Editing a minibinder against a Stenotrophomonas antitoxin domain

The target is the antitoxin Xre/MbcA/ParS toxin-binding domain-containing protein from Stenotrophomonas.

Target sequence: MTNLEELRGPAFRAFVGLARAWKLTDSEQLLLLGCPSGADFSHWKEGDLATLGVDAITRISLLLGIYSALHAIFTDPDQADTWLRRTHANGELAGGRALDLMVCNGLPGVRQVHGQLRCLVI

Starting binder sequence: MNKYYKEFKAYFALIKLNGGMSPSLVVELSKDLPPKDKEEFFALVKELFDKFDAEKFEKEWEKLQ

In silico complex, binder last:
């Protein structure tokens, strides 16, 4: 169960579900996962997950937590699913989008958004 | 059954690692499953909540980073 090999497939399939819900572009998906190249990402989409490692799985797990937190905060699924793309006047996201933090700042950006949203649901 | 069990257990582990369980997440992760398999996923999540040692999994996962 805790075997890395057993987690790669399920993790990527879970991420595909998130990407669908959030309407992520291929570029956004590649960057969120820390995927090294478009070629590697094409292999992942074809089921060849050999280079999908601990870093990508960690990002996916954090993204699942973000999804869960958003849907706990917002009863309207459209509000939850569009939140990452909204610009915010208040808080640490002021003037920017949470998605931009995650796409541009790698794992630290994902952890920051995760931490902020988890604080709201406790 | 064994194939679905491992898949669902992996989802549960990943959810517990960095997030709380939510109905919306379970629905999204099971979206493409036949209705019976979705019911099995919900039942399995409930069972695993009682039996899965999330703290042990989290500690082992931390060692890989």

All structures and binding effects described here are computed predictions rather than measurements.

Q: The starting design is the first template, meaning the best design so far. Its loop residue Phe52 has no steady contact with the target. What does Phe52Glu do?

A: Computed binding goes down, and the edit is dropped. The variant cannot be placed reliably on the target. Interface contacts do not explain this, though the aromatic ring may support the binder's own fold.

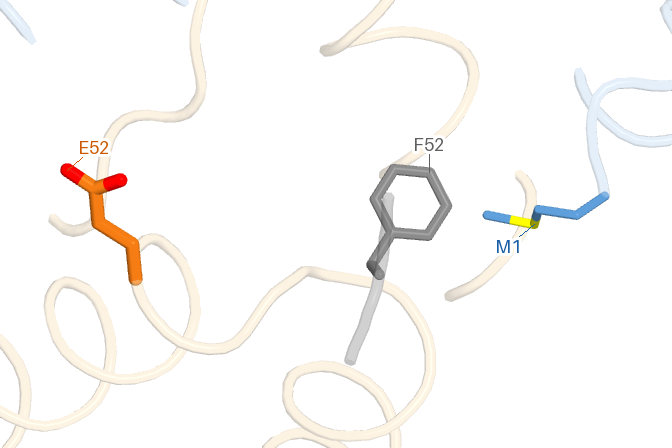
Phe52Glu laid onto the earlier design's pose, with the old side chain gray, the new one orange and target Met1 blue. Here and below, any dashes link polar atoms that lie close in one sampled model; the text follows the consensus of the predictions, so the two can differ.

Q: Ala10, in the binder's first helix, rests against target Pro10. How does Ala10Met compare?

A: It ranks lower and is set aside. Its binding position is uncertain, so no new contacts can be trusted. The space beside the proline may be too tight for a long side chain.

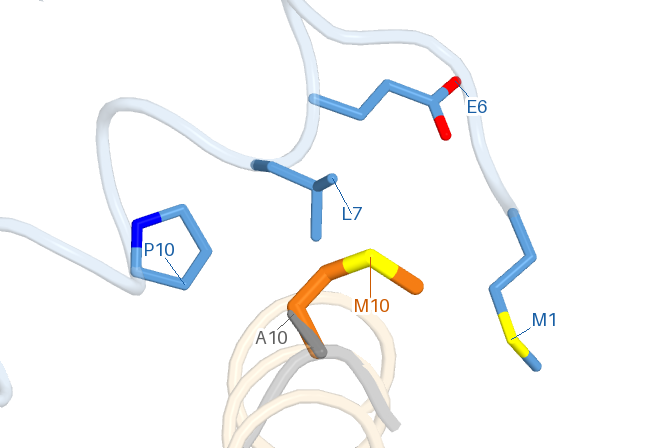
Ala10Met with target Met1, Glu6, Leu7 and Pro10.

Q: On the same helix, binder Glu7 touches target Pro10 and forms a salt bridge with target Arg13. What follows from Glu7Phe?

A: Predicted affinity is much lower, with no dependable placement, so Glu7 stays. Phenylalanine cannot form a salt bridge, and losing the charged partner for Arg13 is a likely cost.

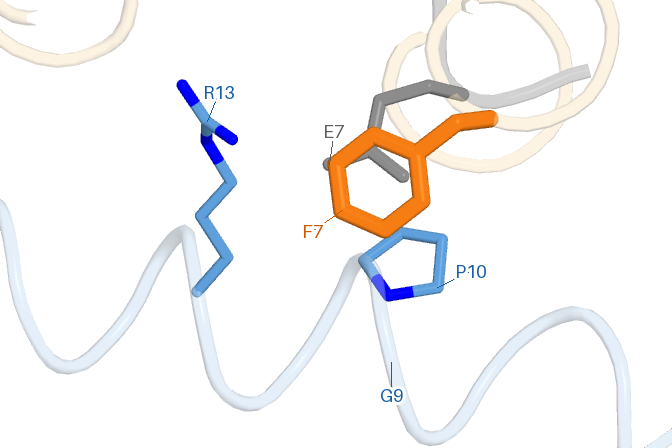
Glu7Phe with target Gly9, Pro10 and Arg13.

Q: Binder Gly19 lies in a loop that only grazes target Gly65 and Arg118. How is Gly19Asp received?

A: It is disfavored by the calculation and discarded. The arrangement of the complex is left in doubt. Although aspartate could in principle pair with the arginine, this turn may need the backbone angles that glycine adopts most easily.

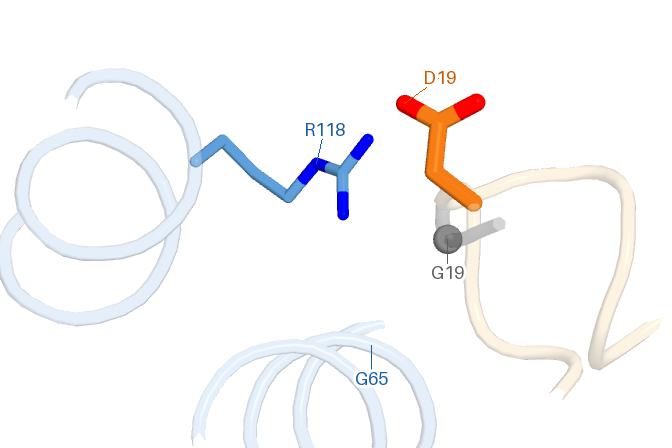
Gly19Asp with target Gly65 and Arg118.

Q: In the binder's second helix, Glu28 makes a salt bridge with target Arg20 and lies against target Tyr67. What is the effect of Glu28Asp?

A: Computed binding goes down sharply, and the template is unchanged. No trustworthy binding mode emerges. Aspartate keeps the charge but is one carbon shorter, so it probably struggles to reach the arginine while covering the tyrosine. It is also a poorer helix former.

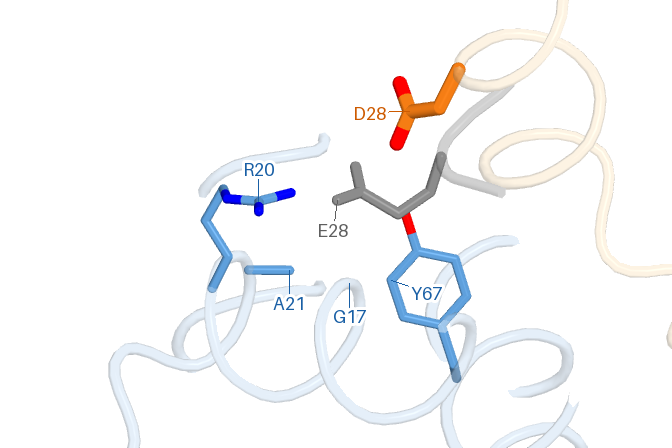
Glu28Asp with target Gly17, Arg20, Ala21 and Tyr67.

Q: Back at binder Glu7, the partner of target Arg13 and Pro10, how does Glu7Asp fare?

A: It is inferior by the score, though less so than Glu7Phe, and is not kept. Its placement is also unreliable. Together, the two edits suggest that the negative charge helps but that glutamate's length matters too.

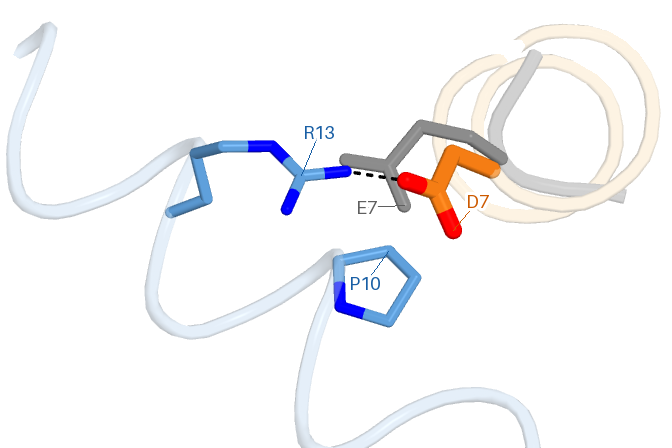
Glu7Asp with target Pro10 and Arg13.

Q: Binder Tyr11, in the first helix, presses against target Pro10 and Ala14. What happens with Tyr11Met?

A: Predicted affinity is higher, and this variant becomes the template. Met11 keeps those contacts and adds target Arg13. Elsewhere, binder Lys6 forms a salt bridge with target Glu6, binder Leu14 reaches target Ile57, and the backbone of binder Gly19 hydrogen-bonds to target Arg118. A flexible, nonpolar chain may fit these small target residues better than a rigid ring, letting the whole helix settle.

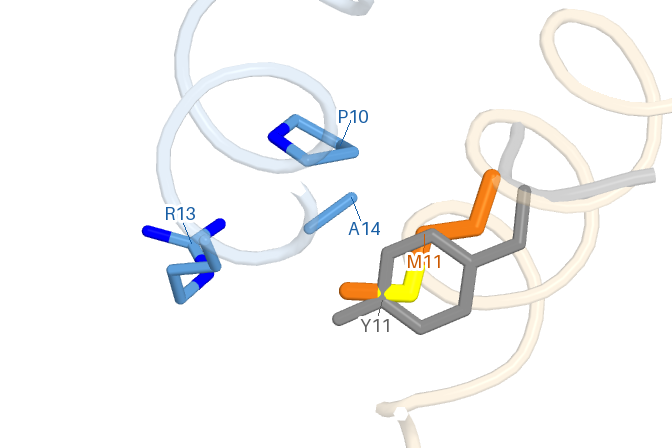
Tyr11Met with target Pro10, Arg13 and Ala14.

Q: Binder Leu33 sits in the loop after the second helix, without any lasting target contact. Where does Leu33Ile rank?

A: It ranks higher and joins Met11 in the template. Ile33 also stays clear of the target. Binder Ser24 gains a hydrogen bond to target His71, while the salt bridge from binder Lys6 disappears. These shifts do not clearly explain the gain, which may come from packing within the binder.

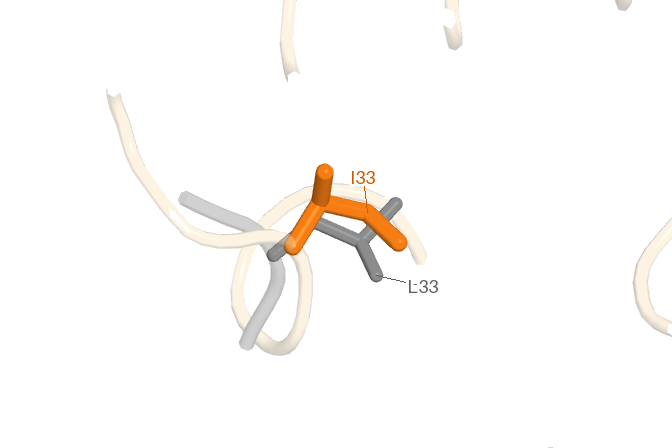
Leu33Ile, with no target residue close enough to be drawn.

Q: Leu17, in the binder's first helix, only brushes target Ser61. What comes of Leu17Ala?

A: Computed binding goes down a long way, so leucine remains. Ala17 still brushes Ser61, but other binder residues lose target contacts: Leu14 with Ile57, Phe57 with Leu7, and Trp61 with Val54. Leu17 probably braces the first and fourth helices, holding these hydrophobic side chains in position.

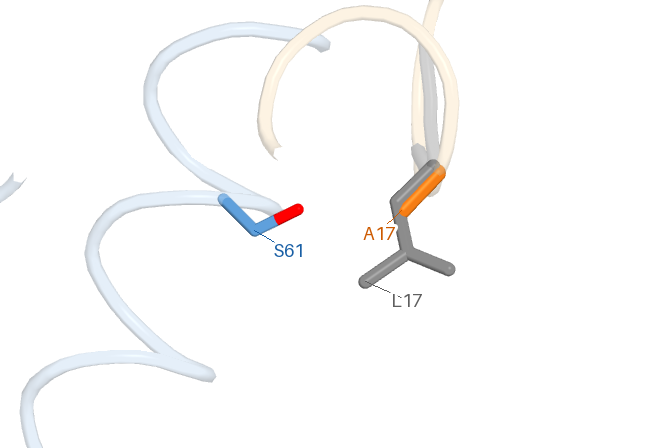
Leu17Ala with target Ser61.

Q: Binder Leu14 nestles against target Ala11, Ile57 and Ser61, and has a hydrogen bond to Ser61 involving the backbone. How does the design respond to Leu14Asn?

A: It is strongly disfavored by the calculation and left behind. The binder's position on the target becomes unclear. Asparagine is close to leucine in size, but burying its polar amide in a largely nonpolar patch is probably costly.

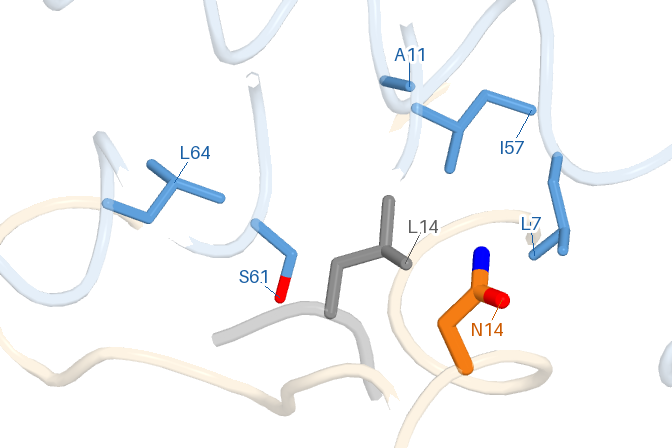
Leu14Asn laid onto the earlier design's pose, with target Leu7, Ala11, Ile57, Ser61 and Leu64.

Q: In the second helix, binder Ser24 touches target His71 and hydrogen-bonds to it. What does Ser24Ala bring?

A: Predicted affinity is about the same, and the template keeps serine. Ala24 still lies against His71, without the hydrogen bond. That bond seems to be worth little, perhaps because water can satisfy both partners just as well.

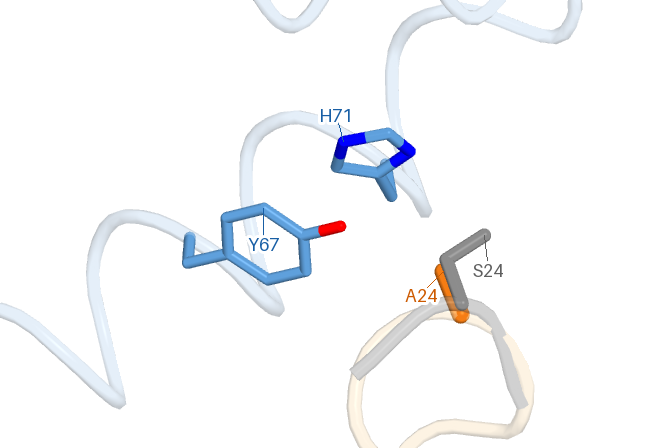
Ser24Ala with target Tyr67 and His71.

Q: Phe57, in the binder's fourth helix, covers target Thr2 and Leu7. How does Phe57Glu turn out?

A: It is far inferior by the score and is rejected. Glu57 makes only glancing contact with Thr2 and leaves Leu7. Binder Leu14 now touches Leu7, evidently without making up the loss. A carboxylate is likely a poor substitute for an aromatic ring against this leucine.

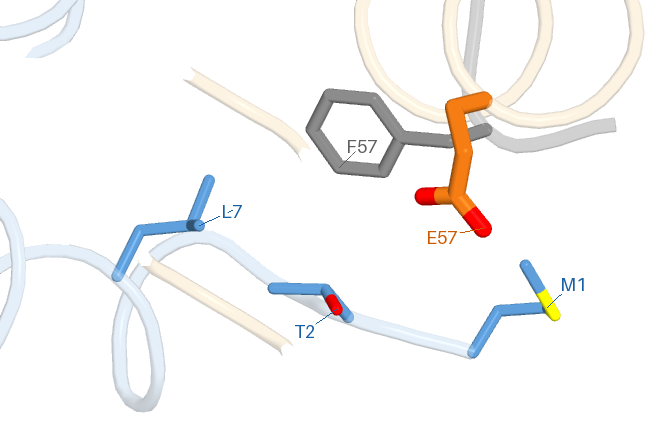
Phe57Glu with target Met1, Thr2 and Leu7.

Q: Binder Asn18, at the end of the first helix, contacts target Ser61 and Leu62. It hydrogen-bonds to Ser61, and a backbone hydrogen bond links it to target His114. What is the result of Asn18Met?

A: The variant ranks far lower, with no well-defined complex, and Asn18 is retained. Methionine cannot reproduce the amide's hydrogen bonding, which may leave the Ser61 hydroxyl covered but unpaired.

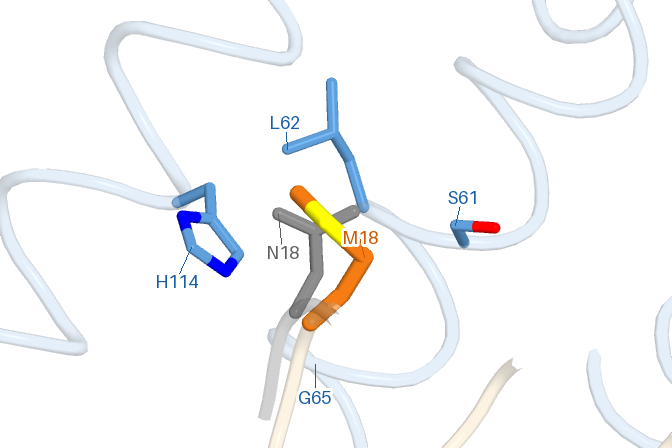
Asn18Met with target Ser61, Leu62, Gly65 and His114.

Q: Binder Ile15, also in the first helix, leans on target Leu64. How does Ile15Ala perform?

A: Computed binding goes up, and the edit enters the template alongside Met11 and Ile33. Ala15 still touches Leu64, while the hydrogen bond between binder Ser24 and target His71 is lost. No added contact accounts for the gain. Alanine may relieve crowding, and it suits a helix better than the branched isoleucine does.

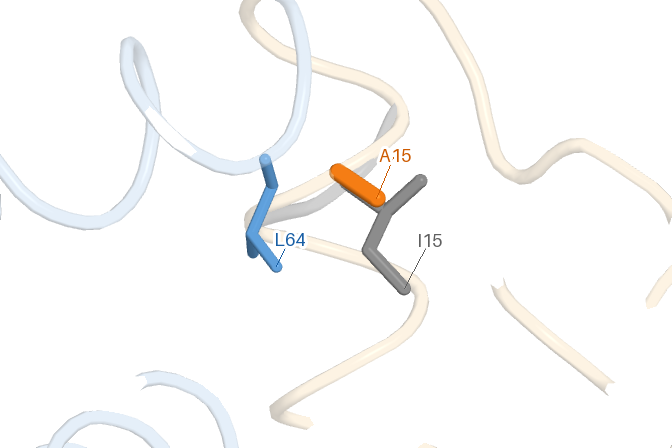
Ile15Ala with target Leu64.

Q: In this template, binder Asn18 still engages target Ser61, Leu62 and His114. What about Asn18His?

A: It ranks about level, so the template stays as it is. His18 preserves the hydrogen bonds to Ser61 and His114, stays against Ser61 and Leu62, and now also packs with His114. A backbone hydrogen bond from binder Gly19 to target Arg118 appears too. Set beside Asn18Met, this suggests that the position needs hydrogen-bonding ability more than one particular shape.

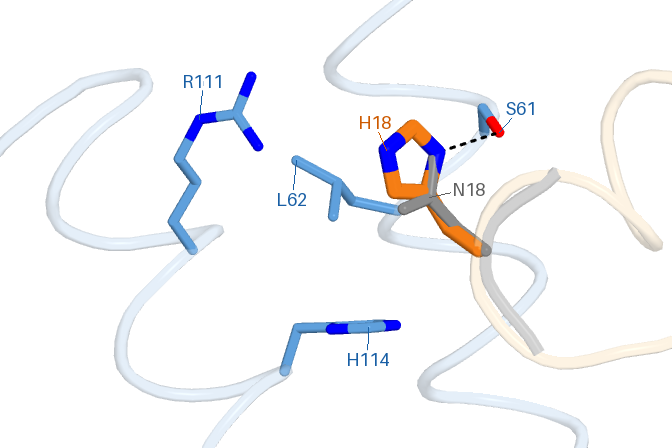
Asn18His with target Ser61, Leu62, Arg111 and His114.

Q: Binder Leu17 still just skims target Ser61. What does Leu17Ala do now that the template carries Ala15?

A: Predicted affinity is again much lower, and the edit is dropped. Ala17 skims Ser61, and binder Leu14, Phe57 and Trp61 lose the same contacts as in the earlier step. The repetition supports an indirect, structural role for Leu17.

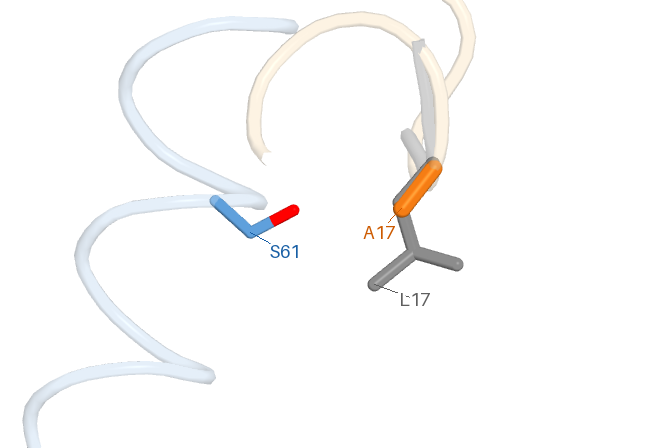
Leu17Ala in the Ala15 template, with target Ser61.

The best design overall carries Tyr11Met, Ile15Ala and Leu33Ile. It ranks far higher than the starting design, and its interface is predicted with confidence.

Final binder sequence: MNKYYKEFKAMFALAKLNGGMSPSLVVELSKDIPPKDKEEFFALVKELFDKFDAEKFEKEWEKLQ

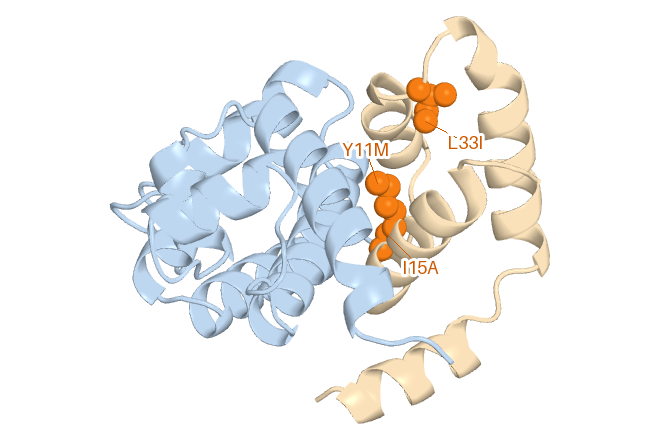
The whole final complex, with the target pale blue, the binder pale orange and the side chains that differ from the start as orange spheres.

Against this target, the predictions favor a hydrophobic center with well-placed polar partners around it. Binder Leu14 meets target Ala11, Ile57 and Ser61, and binder Phe57 covers target Thr2 and Leu7. Both appear to need nonpolar side chains, with Leu17 supporting them from behind. Binder Trp61, Leu25 and Leu29 extend the modelled hydrophobic surface, although no step tests them.

The calculation prefers full-length glutamates at binder positions 7 and 28, facing target Arg13 and Arg20, and a hydrogen-bonding asparagine or histidine at 18, facing target Ser61. It favors methionine over tyrosine at 11, alanines at 10 and 15, and glycine at 19. Serine and alanine serve about equally at 24, and isoleucine is preferred to leucine at 33.

By these predictions, the changes to avoid are shortening those glutamates, removing the charge at 7, adding bulk at 10, making 18 nonpolar, and putting polar groups at 14 or 57. Residues with little or no target contact also deserve care, since replacing binder Leu17, Gly19 or Phe52 lowers computed binding in each case tried.